Researcher: The binder covers a mostly helical patch near the N-terminus of spermidine N(1)-acetyltransferase from Bacillota, where hydrophobic side chains lie between charged ones.

The target is: MISLREIKLEDAPFMFEWMHDPDIQKGFMKKMNETEMSDVIAFCRSAAIPKIINNGSSLHYAIADAVSDEYLGTISLKNINQQNKNAEYAISLRKKAHGKGIAFNATCLLLKLAFQELGLHKVYLNVLADNQTAIRLYERCGFVYEGEFREHVLKEQEYINWKWYGILETEFFRINRETNVTDTIV

The starting design, a 70-residue minibinder, is: MSRREEIRELAVYLVMRLNYKGEDDPEVDEELEKAFRRYSKSELRDLLRRLRAHGINGRHARRVERRVAA

Co-folded model of the target and the binder:
């Protein structure tokens, strides 16, 4: 069982760990492995959840073991647009948290927050076309393919398409009603 | 920033340096020497506790242990 909680300073070593893991880095456009230790500490020190969410704000949550409070990853709503009621989704897990359904459960919790607490209309994401594991996860969560930018990213001497997915509020609630997952999602 | 918060941040920084750069990282040596001059034995015990909580039990943890025992 997992929870979404505020990021705390003690999460920084584990956040730095996944940012600098070459296997995890392959799934990101941004070179996370160039992030400095001091930047990660500063991020964690200032990652409090604001009471008032301004246009353009980002919300970052630690994905944690609900019993031990162990940090397992970060999940975020980025670039919240208050006028258009949308935001960008991002997730990263520690390698130890892979293959355990943690990403699926954390995503469901975040989408519930986005649609029920924040009143958003749409959550969207982008993903490298060769990241089939992530794409399968997003499709399981109900994200719908919206298009792609052809050969948009140069990665290891190969050009890769940049795919875009989104999920609407109405789609999320329809999927939850049909799958009856509310009993397992807090 | 309180002395408790300083120790908390220092512990996290040292853990990151030791995990990523290793035991021979000269910045760890520098930071510990500064800490020995600045903090009380009580505060250094807190630092040691935090380092051990992150699995740091090598020579630098033993340096702190010896400092607080003296």
């Amino acid at each position: 069982m997992i929870s979404l909680r505020e990021i705390k300073l003690e999460d920084a070593p584990f956040m730095f760990e996944w940012m600098h893991d070459p296997d995890i880095q392959k799934g990101f456009m941004k070179k996370m492995n160039e992030t400095e230790m001091s930047d990660v500490i500063a991020f964690c020190r200032s990652a409090a959840i604001p009471k008032i969410i301004n246009n353009g704000s980002s919300l970052h949550y630690a994905i944690a073991d609900a019993v031990s409070d162990e940090y397992l990853g970060t999940i975020s709503l980025k670039n919240i647009n208050q006028q258009n009621k949308n935001a960008e989704y991002a997730i990263s897990l520690r390698k130890k948290a892979h293959g355990k359904g943690i990403a699926f459960n954390a995503t469901c919790l975040l989408l519930k927050l986005a649609f029920q607490e924040l009143g958003l209309h749409k959550v969207y994401l982008n993903v490298l076309a060769d990241n089939q594991t992530a794409i399968r996860l997003y499709e399981r969560c109900g994200f719908v393919y919206e298009g792609e930018f052809r050969e948009h990213v140069l990665k290891e001497q190969e050009y890769i398409n940049w795919k875009w997915y989104g999920i609407l509020e109405t789609e999320f609630f329809r999927i939850n009603r049909e799958t009856n997952v509310t009993d397992t999602i807090v | 920033m309180s002395r408790r918060e300083e120790i908390r941040e220092l512990a996290v920084y040292l853990v990151m340096r030791l995990n990523y750069k290793g035991e021979d990282d000269p910045e760890v040596d520098e930071e510990l020497e500064k800490a020995f001059r600045r903090y009380s034995k009580s505060e250094l015990r807190d630092l040691l506790r935090r380092l051990r909580a992150h699995g740091i039990n090598g020579r630098h943890a033993r340096r702190v242990e010896r400092r607080v025992a003296a």

How do they meet?

Modeller: The binder's first helix lies across the target's L9, P13, F16, M37 and I41, while its third reaches E10 and F14. All structures and binding changes here are computed, not measured. Each trial is compared with the parent sequence, the best design so far.

Researcher: Tighter or looser binding after R8V and V12H?

Modeller: Looser, by prediction. On the first helix, binder R8 forms a salt bridge with target E10, and binder V12 nestles among target L9, P13 and I41. The variant has no reliable pose. Either the lost charge or the larger, polar histidine could be responsible.

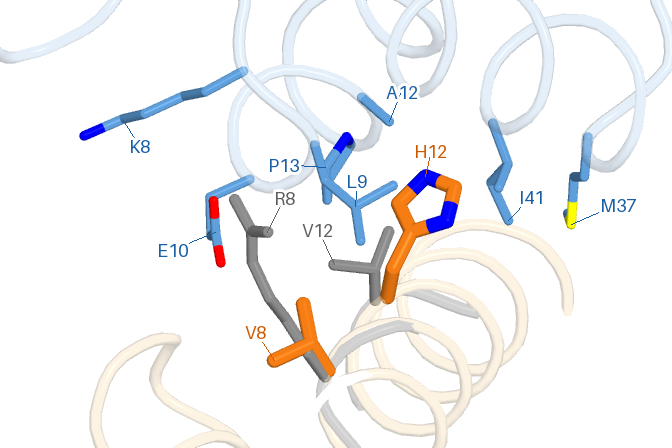
R8V and V12H overlaid on the parent's pose near target L9, E10, P13 and I41, with old side chains gray, new ones orange and target residues blue. In every panel, a dashed line is a polar contact in that particular model; a bond that most other predictions lack is treated as absent in the text.

Researcher: How does V12A stack up against the parent sequence?

Modeller: Behind it in predicted binding, with no dependable placement. Alanine probably leaves the space between target L9, P13 and I41 underfilled.

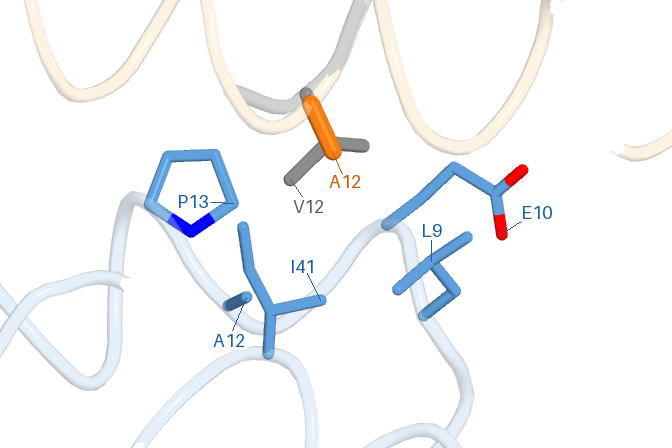
V12A overlaid on the parent's pose beside target L9, P13 and I41.

Researcher: Do R8H and E9A weaken the interaction?

Modeller: Yes, they are predicted to, and the pose becomes uncertain. Binder E9 normally touches target L9 and pairs with target R45. Alanine cannot make that salt bridge, and the mostly neutral histidine is a poor partner for target E10, so either loss may matter.

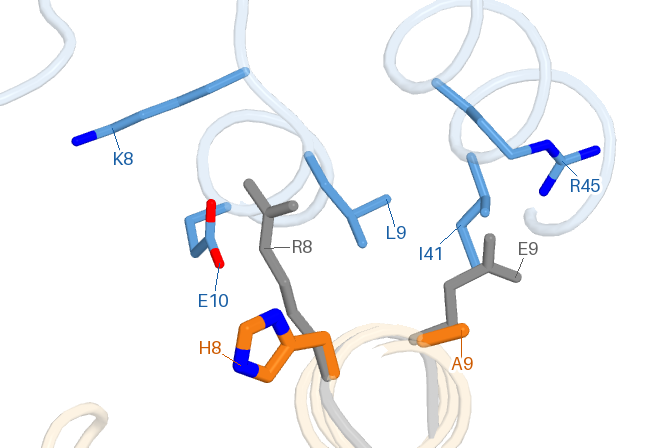
R8H and E9A overlaid on the parent's pose near target L9, E10 and R45.

Researcher: Do R8N and E9W improve binding, or are they a liability?

Modeller: They're a predicted liability. Both bridging residues become neutral, one smaller and one much bulkier. Without a trustworthy pose, their effects can't be separated.

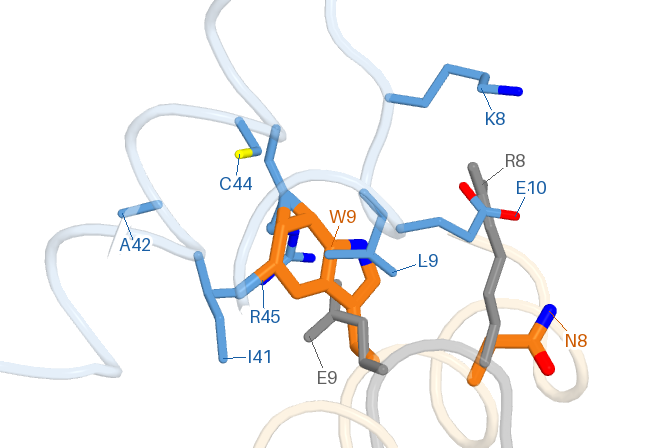
R8N and E9W near target L9, E10, I41 and R45.

Researcher: Tighter or looser with R8H and Y20T?

Modeller: The modelled binding is looser, with no settled pose. Binder Y20, further along the first helix, rests against target F16, H20 and M37. Threonine may be too short to do that, but the arginine is gone as well.

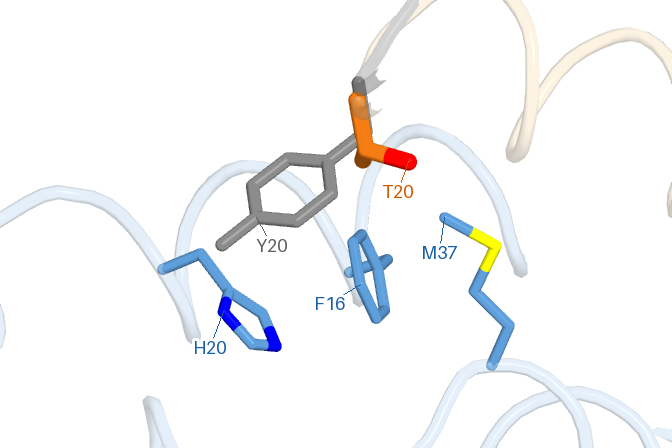
Y20T overlaid on the parent's pose beside target F16, H20 and M37.

Researcher: How does the variant with E9Y and M16Y compare?

Modeller: It is predicted to fall behind, and its placement is unresolved. Binder M16 sits centrally among target A12, P13, F16, M37, V40 and I41. A rigid ring may fit there less well than flexible methionine, though E9Y also removes the charge facing target R45.

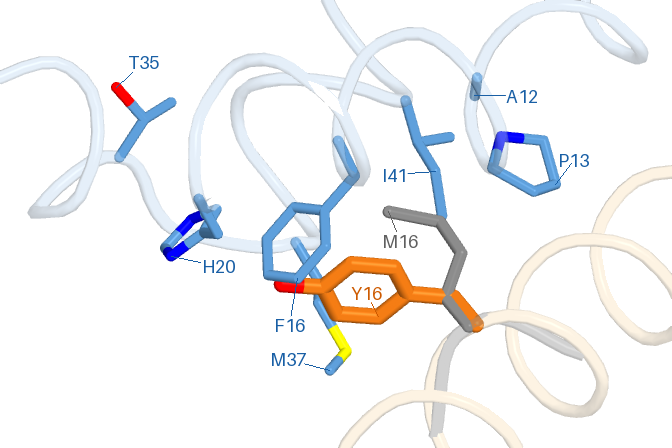
M16Y overlaid on the parent's pose among target A12, P13, F16, M37 and I41.

Researcher: Do R8K and E9L weaken the interaction?

Modeller: Yes, in the prediction, which yields no reliable pose. Lysine keeps a positive charge for target E10, but with less reach, and leucine cannot pair with target R45. This doesn't show whether lysine alone would serve.

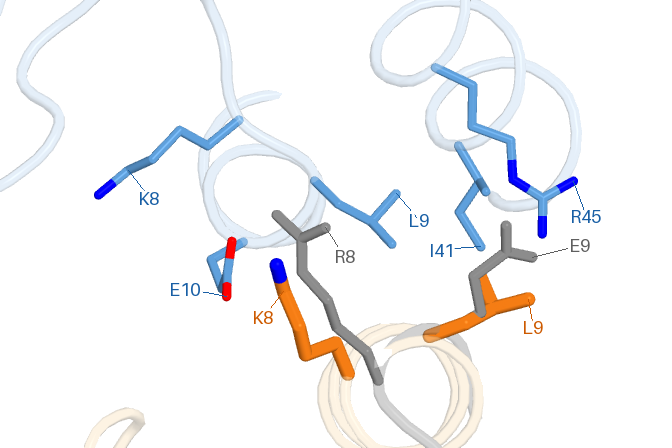
R8K and E9L near target L9, E10 and R45.

Researcher: Are R8Q and Y20P an improvement or a liability?

Modeller: A computed liability, with the pose in doubt. Glutamine lacks the charge to pair with target E10. Proline removes the ring lying against target F16 and may also distort the binder's helix.

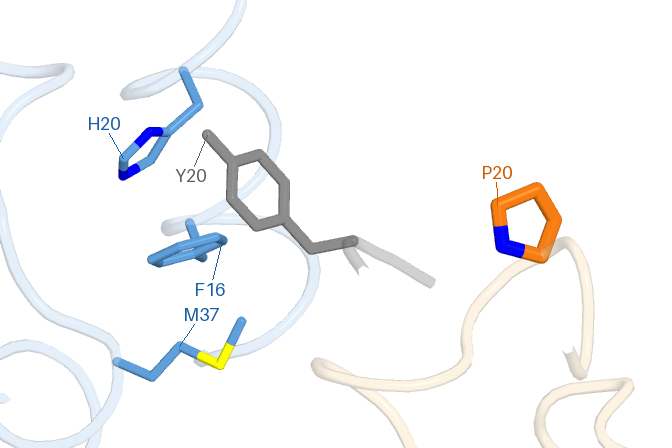
Y20P overlaid on the parent's pose beside target F16, H20 and M37.

Researcher: Tighter or looser after H54F?

Modeller: Tighter, as modelled. On the binder's third helix, the histidine touches only target F14, whereas phenylalanine also reaches E10 and P13. A nonpolar ring probably suits the neighbouring proline and phenylalanine better. H54F enters the parent sequence.

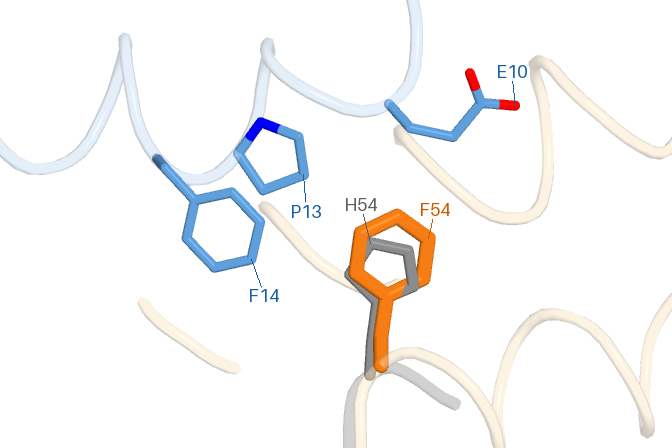
H54F beside target E10, P13 and F14.

Researcher: How does the variant with M16V and Y20N stack up?

Modeller: Far behind in predicted binding, with no credible placement. Both side chains that lean on target F16 and M37 shrink, and asparagine is polar too. Lost hydrophobic packing is a plausible cause, but neither substitution is isolated.

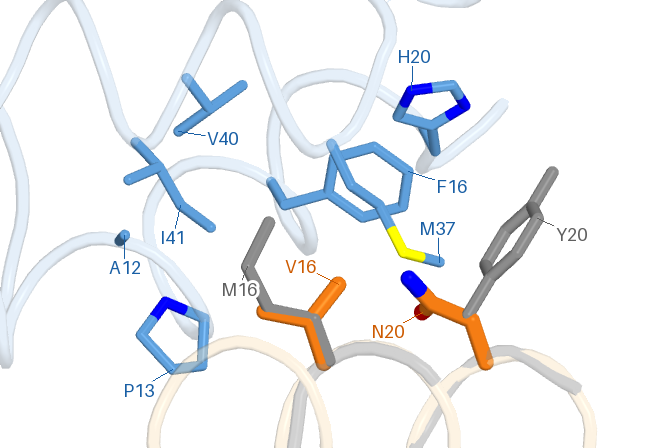
M16V and Y20N overlaid on the parent's pose near target P13, F16, M37 and I41.

Researcher: Does R17D weaken the interaction?

Modeller: Yes, it is expected to. Both residues touch target M37 from the binder's first helix, so the contacts don't explain it. The reversed charge or aspartate's poorer helix propensity might contribute.

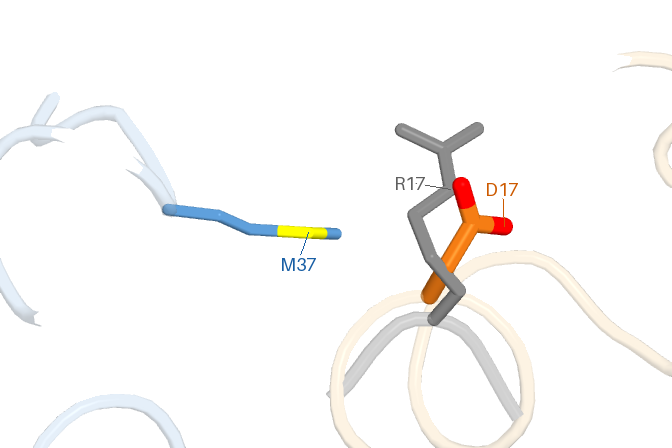
R17D beside target M37.

Researcher: Do N19Y and A53G improve binding, or are they a liability?

Modeller: They improve predicted binding. Binder N19, on the first helix, only grazes target P13, while tyrosine lies against both P13 and F14. Position 53, on the third helix, has no consistent contact either way.

Nearby, binder Y20 gains a hydrogen bond to the target P13 backbone and trades contact with target H20 for E17. Binder K21 reaches target M37 as binder Y13 leaves it, and binder M16 loses target V40. The added ring plausibly helps, but the credit belongs to the pair, and both are carried forward.

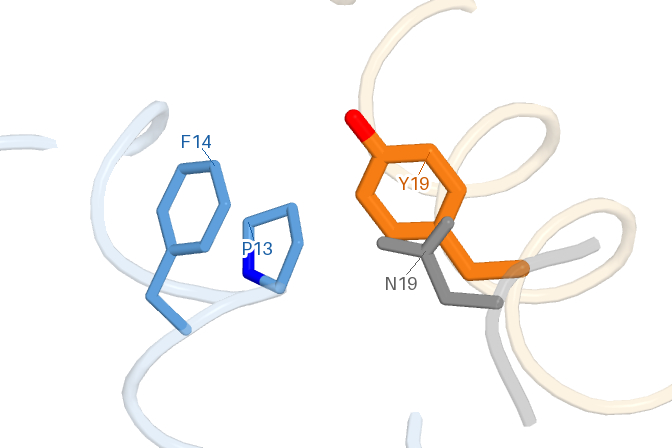
N19Y beside target P13 and F14.

Researcher: Tighter or looser with R8F?

Modeller: Much looser, by prediction. Phenylalanine still touches target L9 and E10 but cannot form the salt bridge, and binder R50 loses its own bridge to E10. Packing alone apparently cannot replace the charge pairing here.

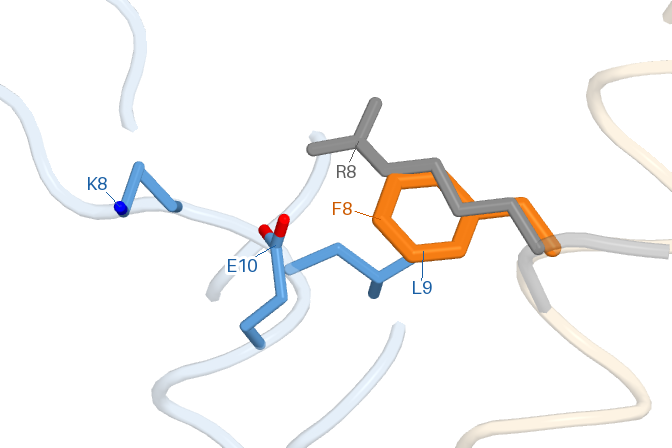
R8F beside target K8, L9 and E10.

Researcher: How does the variant with V15N and F54Y compare?

Modeller: Its computed binding is far behind. Binder V15 sits against target P13, which asparagine merely brushes. Binder F54 now contacts target E10 and F14, but tyrosine loses F14 and scarcely reaches E10.

Binder Y19 also loses target P13, binder Y20 loses target E17, and the bridge from binder R50 breaks, although binder Y13 regains target M37. Added polarity may unsettle this patch, through either substitution or both.

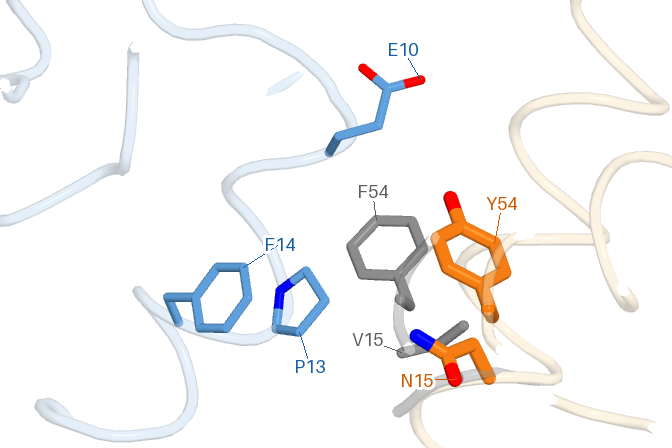
V15N and F54Y near target E10, P13 and F14.

Researcher: Does Y20E weaken the interaction?

Modeller: Yes, sharply in the prediction, leaving no reliable pose. The tyrosine packs against target F16, E17 and M37 and hydrogen-bonds to the P13 backbone. Glutamate offers neither ring nor hydroxyl, and target E17 may repel it. Every replacement tried here removes the ring, which suggests it matters.

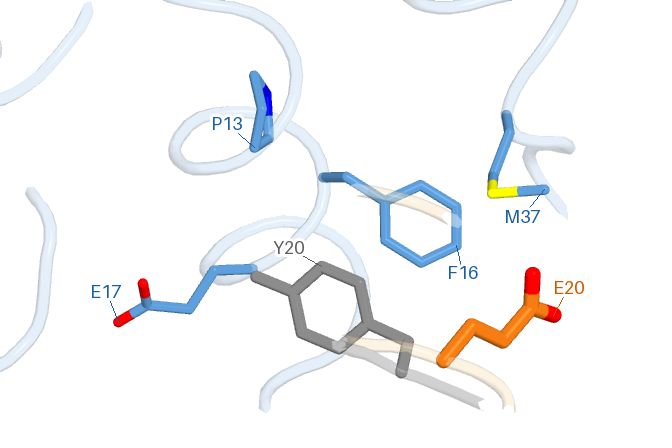
Y20E near target P13, F16, E17 and M37.

Researcher: Are Y13L and H60N an improvement or a liability?

Modeller: A predicted improvement, so both are kept. Leucine touches target I41 just as tyrosine does, and position 60, on the binder's fourth helix, makes no lasting contact before or after. The contacts don't explain the gain or assign it to either substitution.

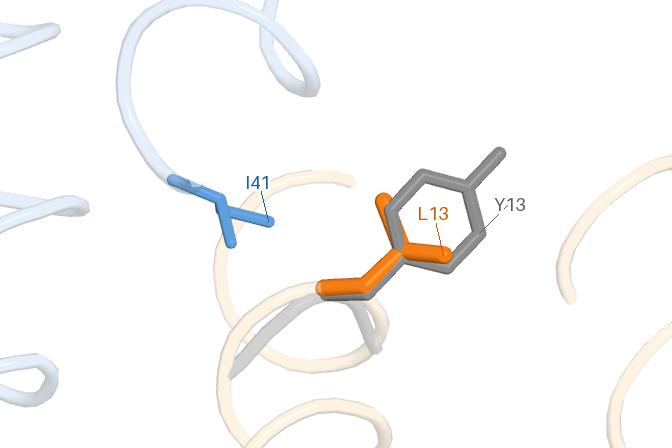
Y13L beside target I41.

Researcher: Which design comes out best overall?

Modeller: The one carrying Y13L, N19Y, A53G, H54F and H60N. Its predicted binding is far better than the starting design's, and its interface is modelled with confidence.

Its sequence is: MSRREEIRELAVLLVMRLYYKGEDDPEVDEELEKAFRRYSKSELRDLLRRLRGFGINGRNARRVERRVAA

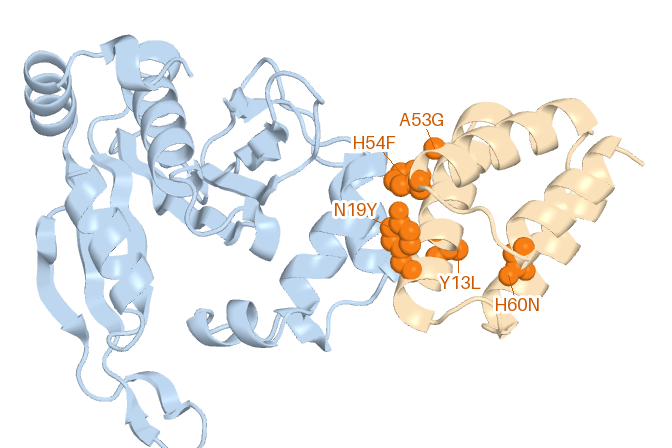
The whole final complex, with the target pale blue, the binder pale orange and side chains that differ from the start as orange spheres.

Researcher: What does this target want from a binder?

Modeller: The predictions favor a hydrophobic centre with paired charges at one end. Binder V12 and M16 fill the surface around target L9, P13, F16 and I41, flanked by binder L13 and V15. Aromatic rings at binder 19 and 54 cover target F14, while binder Y20 supplies both packing and a hydrogen bond to the target backbone. Binder R8 and R50 pair with target E10, and binder E9 with target R45.

The clearest things to avoid are alanine at binder 12, an uncharged ring at 8, and acids at 17 or 20. Replacing binder E9 or M16, or adding polarity at 15 and 54, also looks unfavorable, though that evidence comes only from paired substitutions.